Researcher: How does a binder cover exposed hydrophobic side chains and open strand backbone while also satisfying the charges around them? That is the problem at this site on a non-specific serine/threonine protein kinase from a Candidatus Methanomethylophilaceae archaeon.

The target sequence, possibly one domain of the protein, is: MAGVARIGMGAEAVIEETDYLGLHAVRKTRVEKGYRHPVLDSRLRASRTKNEVRVMRDARLSGIRTPVVYDVDLHEGSIVMEFIEGTRVREIIENEPGRIPEVCRMIGESVAKMHNAGVCHGDLTTSNMILTPAGELCILDFSLGATRCDLEGKGVDIHLMERAFSSSHSQATEAFGKVMESYMANVDGAKDIAKRVEDIKGRARYT

The starting minibinder, of 81 residues, is: MSEEEREFLEFIREILEYNLDVAKELLEKGNEKSLKRILAIAARKADYYFDDDFAELIKKLSDSSAEIIADFLKEVRKRRR

This is the structural model for those sequences.
């Protein structure tokens, strides 16, 4: 994801559009937390930065489009990566309903590829997905992701995506159904994952 | 060398290997401009952090023709293991 302004500010990171060695790029820098001992804070930010890069790499190697990582500074907790041009999937679903079947098929296929490679995203929202002009679905923001993701992790990933779709407009139910049709057709262990998602939904109703 | 320095350099090597995987992808797509740029980034990093055969291969790769790059990418992937 690229910010339009010079400074994007989230609870966890500052996002800046930049030029890196002649490449249009994004710099994402994790925010220092003053309530932590400085040594602990530095170690946590470095560890989380390292994890985010590794998850993004594994996702890309599974065959999905992710931003190219250009550089990392573990001491500052920063990642320099490719600026992804295109249209957010959230905007496509809201403004271009005729494209919903195609985009949702792509989402299901992409998530299946990641899960088959043992990668979980942790925040599968349509705001973290961009359809590029070249027609590739790019998935952004692996800050909550994991490698070596097991059945429970895959189920949680799907549950979170369903909740993200449910929080959008009425078209979201039909759209998510198309995502799941594609996902279930392409993911290993689809029946086990479907059962786990239902188990997770049952647990969530009691909280 | 401290454990922390070793882990840092190991991570940088992982990033270089990732950059080479992306280079292969860009080569296959025929995107020579982006290919040259990602290899230049990788070469600068390799030169800064390492002084071994892997770093020398990456630096040579950044100066090479597309055909030679393809051959080197096969060789570099073998040396990852």
């Amino acid at each position: 994801m690229a910010g339009v302004a010079r400074i994007g500010m989230g609870a966890e990171a500052v996002i800046e559009e930049t030029d890196y060695l002649g490449l249009h790029a994004v710099r994402k820098t994790r925010v220092e937390k003053g309530y932590r001992h400085p040594v602990l804070d530095s170690r946590l930010r470095a560890s989380r930065t390292k994890n985010e890069v590794r998850v993004m790499r594994d996702a890309r190697l599974s065959g999905i489009r992710t931003p190219v990582v250009y550089d990392v500074d573990l001491h500052e907790g920063s990642i320099v990566m490719e600026f992804i041009e295109g249209t957010r999937v959230r905007e496509i679903i809201e403004n271009e309903p005729g494209r919903i079947p195609e985009v949702c098929r792509m989402i299901g296929e992409s998530v299946a590829k990641m899960h088959n490679a043992g990668v979980c995203h942790g925040d599968l929202t349509t705001s973290n997905m961009i359809l590029t002009p070249a027609g590739e679905l790019c998935i952004l923001d692996f800050s909550l992701g994991a490698t070596r993701c097991d059945l429970e992790g895959k189920g949680v990933d799907i549950h979170l995506m369903e909740r993200a779709f449910s929080s959008s407009h009425s078209q979201a139910t039909e759209a998510f159904g198309k995502v799941m049709e594609s996902y279930m057709a392409n993911v290993d262990g689809a029946k086990d994952i479907a059962k786990r998602v239902e188990d997770i939904k049952g647990r969530a109703r009691y909280t | 060398m401290s454990e922390e320095e070793r882990e840092f350099l190991e991570f940088i090597r992982e990033i270089l290997e990732y950059n080479l995987d992306v280079a292969k992808e860009l080569l296959e797509k025929g995107n020579e401009k982006s290919l040259k740029r990602i290899l230049a980034i990788a070469a600068r990093k390799a030169d800064y952090y390492f002084d071994d055969d892997f770093a020398e291969l990456i630096k040579k790769l950044s100066d090479s023709s597309a055909e030679i790059i393809a051959d080197f990418l096969k060789e570099v992937r073998k040396r990852r293991r």

Modeller: All structures and effects on binding here are computed rather than measured. The binder starts with two helices against the target. On helix 1, Phe11 and Tyr18 lie across valines and basic side chains, while Glu14 and Glu25 pair with arginines. Helix 2 meets the target's Tyr20, Leu21, Leu23 and Tyr70. Each step edits the baseline, meaning the best binder so far.

Researcher: What comes of the first step, p.Asp21Ser/p.Lys29Leu/p.Arg37Lys/p.Lys45Glu?

Modeller: Predicted affinity falls, so the baseline stays. The binder gives up the lysines that paired with the target's Glu136 and Asp71, and its new Glu45 may repel Asp71. The variant cannot be placed reliably, however, and no single edit can be blamed.

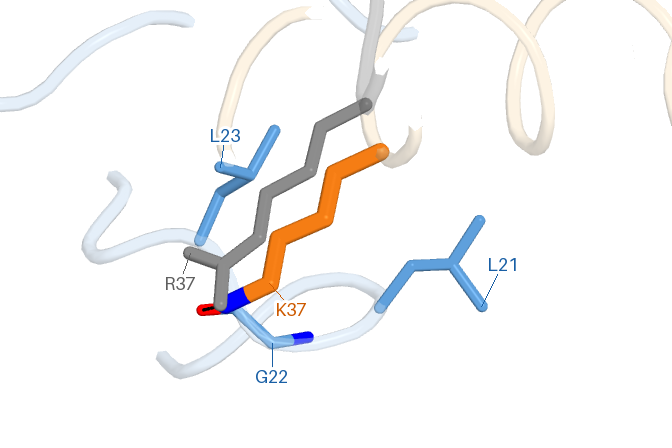
The p.Arg37Lys edit beside target Leu21, Gly22 and Leu23, with the old side chain gray, the new one orange and target residues blue. Each close-up shows one of several predicted models, with close polar atoms joined by dashes; only those that persist from model to model count as bonds in the text.

Researcher: And p.Ile41Asn, on helix 2?

Modeller: Predicted affinity holds steady. Isoleucine rested against the target's Tyr20, Leu21 and Tyr70. Asparagine still meets Leu21 and hydrogen-bonds to Tyr20 and the Tyr70 backbone, so polar bonds may make up for lost hydrophobic contact. The baseline keeps Ile41.

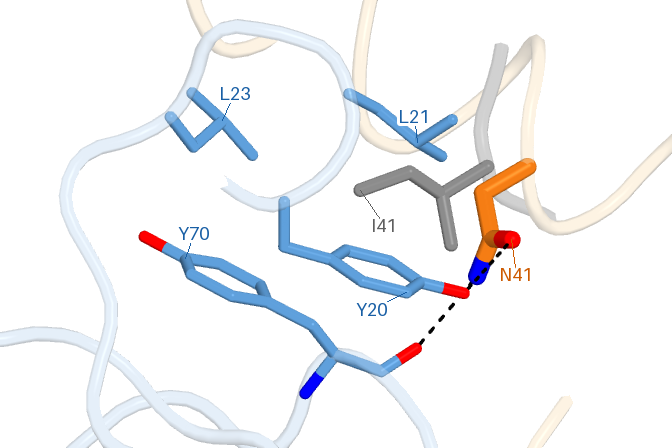
The p.Ile41Asn edit with target Tyr20, Leu21, Leu23 and Tyr70.

Researcher: What about p.Phe11Trp/p.Tyr18Val/p.Asp21Tyr/p.Arg44Trp?

Modeller: It lowers predicted affinity and is dropped. The binder's Tyr18 lay along the target's Arg57, Arg60 and Val69 and hydrogen-bonded to the Pro67 backbone. Valine probably lacks that reach, and tryptophan may crowd position 11, but there is no dependable structure to confirm either idea.

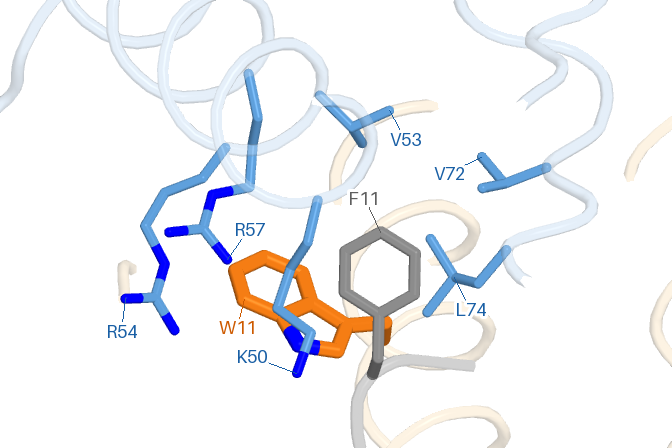
The p.Phe11Trp edit among target Lys50, Val53, Arg54, Arg57, Val72 and Leu74.

Researcher: How does p.Phe11Tyr do alone?

Modeller: Predicted affinity falls, and Phe11 stays. Its ring sits among the target's Val53, Val72, Leu74, Lys50 and Arg54. Tyrosine adds only a hydroxyl, yet the binding arrangement becomes uncertain. My inference is that this spot lacks either the room or a hydrogen-bond partner for that group.

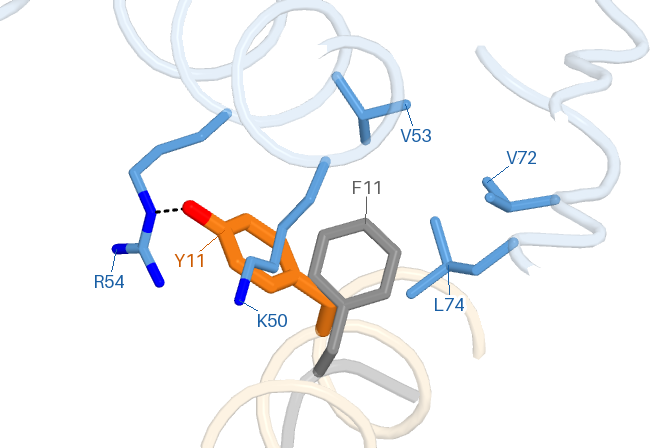
The p.Phe11Tyr edit with target Lys50, Val53, Arg54, Val72 and Leu74.

Researcher: And p.Asp21Tyr by itself?

Modeller: Predicted affinity rises, making this the baseline. Both side chains reach from helix 1 to the target's Leu61, but an aromatic ring plausibly suits leucine better than a carboxylate does. Elsewhere, binder Glu14 gains a salt bridge to target Arg57, while binder Tyr18 loses its backbone hydrogen bond and Val22 parts from target Arg60. The same edit appeared in an earlier losing combination, so a group can hide a useful change.

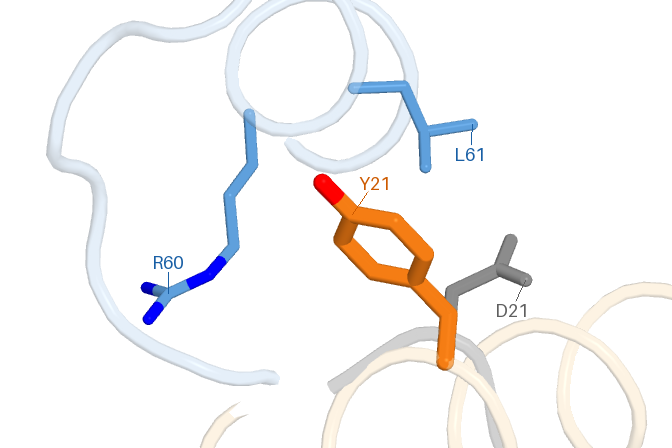
The p.Asp21Tyr edit beside target Arg60 and Leu61.

Researcher: What happens with p.Phe8Lys/p.Phe11Tyr/p.Ile15Leu/p.Tyr21Asp?

Modeller: There is a fall in predicted affinity, so none is kept. The new contacts are unclear, but this step undoes the previous gain, repeats the unfavorable tyrosine at position 11, and removes the Phe8 ring that covered the target's Leu74. It says little about the binder's Leu15.

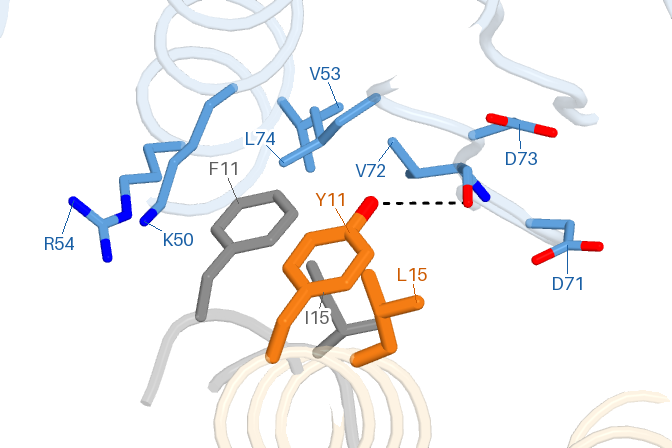
The p.Phe11Tyr/p.Ile15Leu edits with target residues including Val53, Arg54, Val72 and Leu74.

Researcher: Where does p.Phe11Thr/p.Tyr18Trp/p.Ile41Trp/p.Arg44Ile lead?

Modeller: Predicted affinity falls sharply, and the baseline stands. Threonine is probably too small to fill the space Phe11 occupied, and the tryptophans add bulk where binder Tyr18 met target Val69 and binder Ile41 met target Tyr20 and Tyr70. Without a trustworthy complex, these remain possibilities.

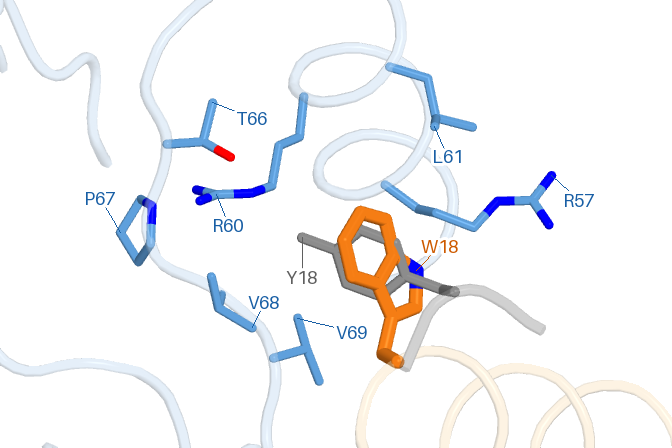
The p.Tyr18Trp edit near target Arg57, Arg60, Leu61 and Thr66 through Val69.

Researcher: And p.Phe11Tyr/p.Tyr18Lys/p.Asn19His/p.Lys45Ile?

Modeller: Again predicted affinity falls steeply, and the edits are discarded. The binder's Asn19 hydrogen-bonded to the backbone of target Val69, and its Lys45 paired with target Asp71. Both are replaced, along with the rings at 11 and 18. The fit is unresolved, though Lys18 would plausibly be repelled by the target's Arg57 and Arg60.

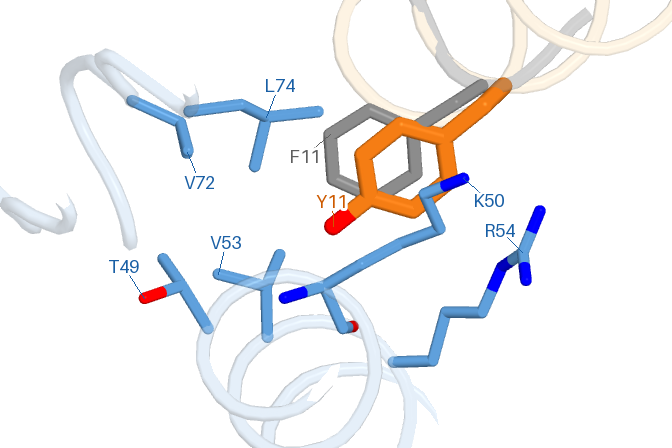
The p.Phe11Tyr edit, with the variant laid onto the earlier design's pose, near target Lys50, Val53, Arg54, Val72 and Leu74.

Researcher: What does p.Arg81Ser do?

Modeller: It leaves predicted affinity about level and is not adopted. Arginine at the binder's C-terminus had no lasting contact, and serine only grazes the target's Arg57 and Asp58, apparently too lightly to matter.

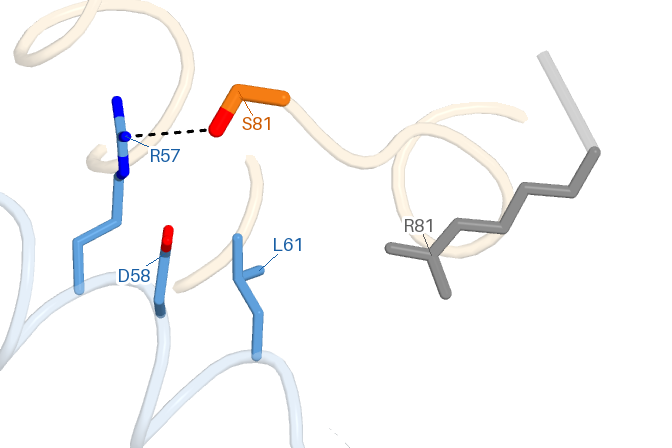
The p.Arg81Ser edit, with the old binder laid onto the new pose, near target Arg57, Asp58 and Leu61.

Researcher: How about p.Ser34Ala, on helix 2?

Modeller: Predicted affinity is essentially unchanged, so the baseline keeps serine. Neither small side chain engages the target consistently, which suggests that the hydroxyl contributes little to the interface.

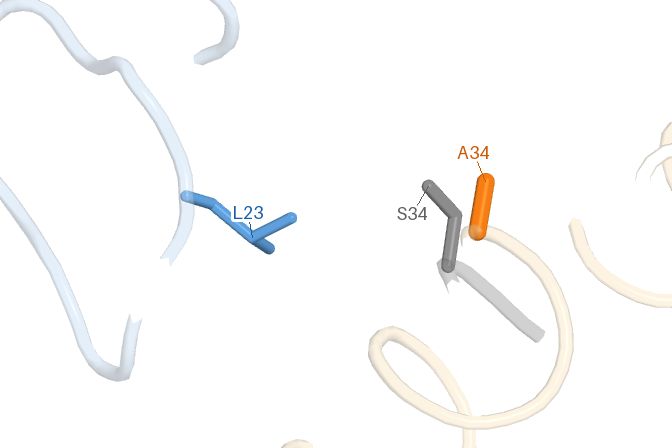
The p.Ser34Ala edit with target Leu23.

Researcher: What follows from p.Glu14Asp/p.Ile15Leu/p.Tyr18Pro/p.Glu25Gly?

Modeller: A large fall in predicted affinity, so the baseline is retained. Binder Glu14 paired with target Arg54 and Arg57, and binder Glu25 with target Arg60. Aspartate shortens the first acid and glycine removes the second. Proline takes away the Tyr18 ring and, like glycine, tends to destabilize a helix. Helix 1 may therefore lose shape as well as contacts, although the prediction settles on no clear arrangement.

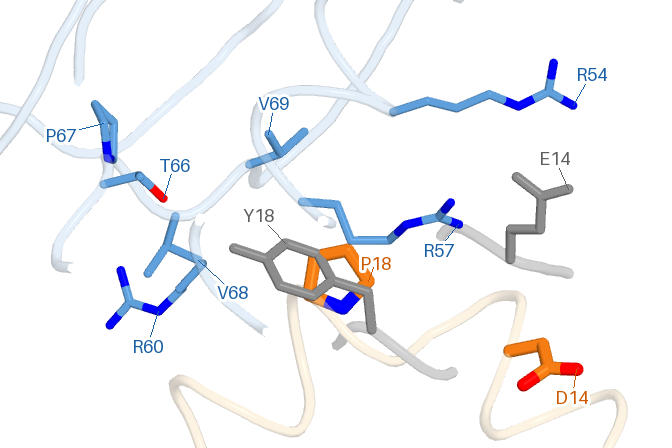
The p.Tyr18Pro/p.Glu14Asp edits, with the variant laid onto the earlier design's pose, near target Arg54, Arg57, Arg60 and Thr66 through Val69.

Researcher: How about p.Ser34Phe?

Modeller: Predicted affinity rises sharply, and this becomes the baseline. Where serine had no stable partner, the ring lies against the target's Leu23, Val68, Tyr70 and Glu82. It seems to cover a largely hydrophobic patch that neither serine nor alanine can reach. Binder Ile15 and Val22 also regain contact with target Val72 and Arg60, respectively, although binder Lys29 now approaches the similarly charged target Arg65.

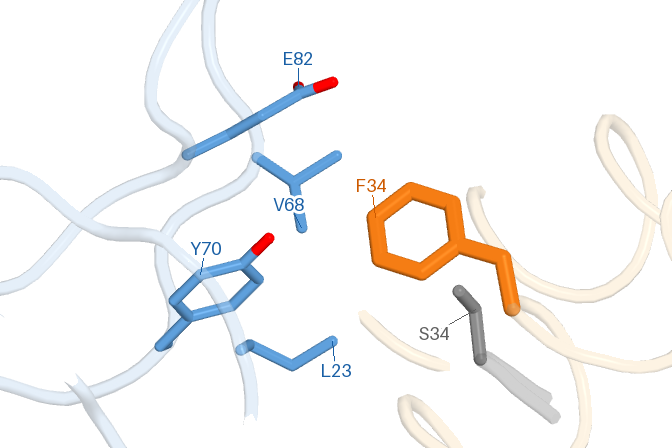
The p.Ser34Phe edit with target Leu23, Val68, Tyr70 and Glu82.

Researcher: What comes of p.Ile15Leu/p.Arg37Lys/p.Glu56Lys/p.Ile68Glu?

Modeller: Predicted affinity rises, and all four enter the baseline. Binder position 15 trades contact with target Val72 for Val69. Lys37 stays against target Leu23 but lacks the hydrogen bond that arginine was making to the target's Leu21 backbone, and binder Phe34 loses touch with target Glu82. Binder positions 56 and 68, on helices 3 and 4, have no persistent target contact before or after. These contacts do not explain the gain, and no edit can take sole credit.

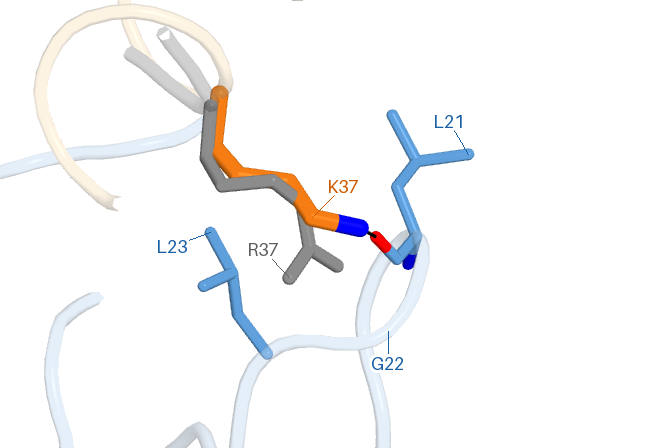
The p.Arg37Lys edit beside target Leu21, Gly22 and Leu23.

Researcher: And p.Asp47Thr?

Modeller: Predicted affinity hardly moves, and Asp47 remains. Neither residue at this helix 2 position holds on to the target, so the lost charge probably matters little to the interface.

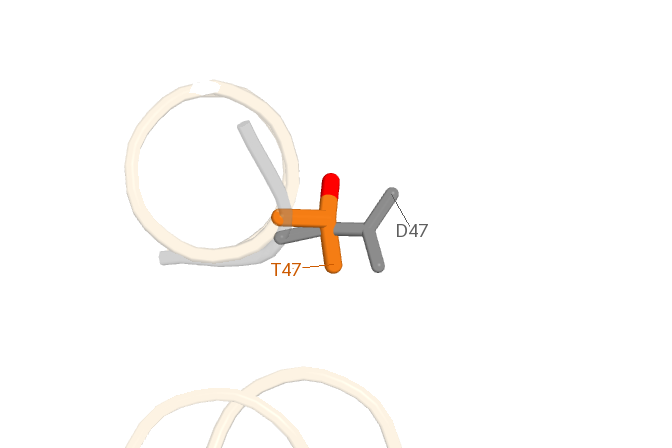
The p.Asp47Thr edit, with no target residue close enough to draw.

Researcher: What does p.Leu16Met do?

Modeller: Predicted affinity stays about the same, so Leu16 is kept. Neither side chain at this helix 1 position makes a regular target contact. The neighboring Leu15 shifts from the target's Val69 to Val72, apparently an even exchange.

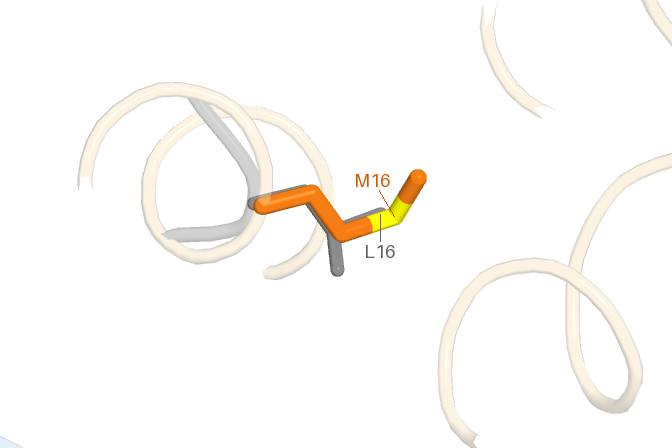
The p.Leu16Met edit, with no target residue near enough to show.

Researcher: And p.Ile38Val?

Modeller: There is no appreciable change in predicted affinity, and the baseline keeps Ile38. Isoleucine reached from helix 2 to the target's Tyr70, whereas the shorter valine just brushes its Val68. The binder's Phe34 also covers Tyr70 and regains contact with target Glu82, which may cushion the loss.

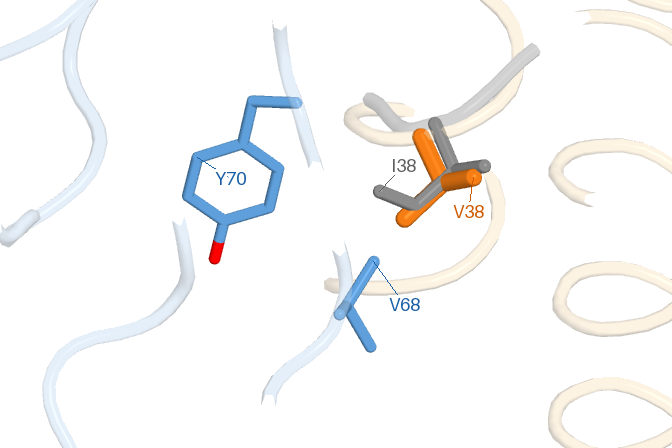
The p.Ile38Val edit with target Val68 and Tyr70.

Researcher: Which design is best overall?

Modeller: The one carrying p.Ile15Leu/p.Asp21Tyr/p.Ser34Phe/p.Arg37Lys/p.Glu56Lys/p.Ile68Glu. Its predicted affinity is far above that of the start, and its interface is modelled with confidence.

Its sequence is: MSEEEREFLEFIRELLEYNLYVAKELLEKGNEKFLKKILAIAARKADYYFDDDFAKLIKKLSDSSAEEIADFLKEVRKRRR

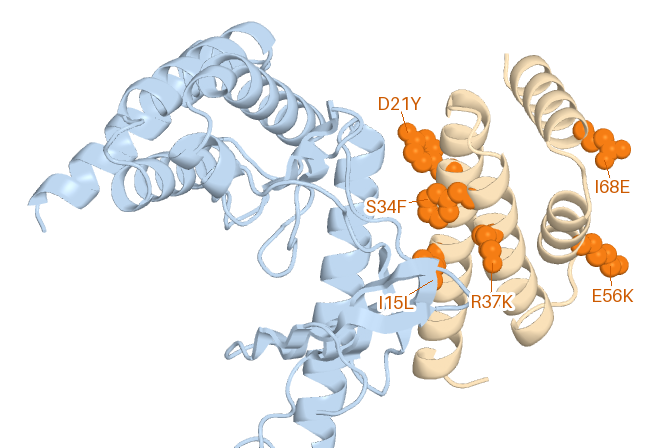
The whole final complex, with the target pale blue, the binder pale orange and side chains that differ from the start as orange spheres.

Researcher: What does this target want from a binder?

Modeller: The predictions favor aromatic rings over its hydrophobic patches. Single edits support three binder residues: Phe11 among target Val53, Val72 and Leu74; Tyr21 on target Leu61; and Phe34 across target Leu23, Val68 and Tyr70.

The favored binder also keeps Tyr18 along target Arg57 and Arg60, Asn19 bonded to the target's Val69 backbone, glutamates at 14 and 25 facing arginines, and lysines at 29 and 45 facing acids. Those positions change only in combinations, so their individual worth is less certain. Binder positions 38 and 41 are more forgiving, accepting valine and asparagine respectively.

The predictions argue against replacing Phe11, even with tyrosine, and against leaving aspartate at 21 or a small side chain at 34. More tentatively, they discourage removing the Tyr18 ring, breaking the salt bridges, or putting proline or glycine into helix 1.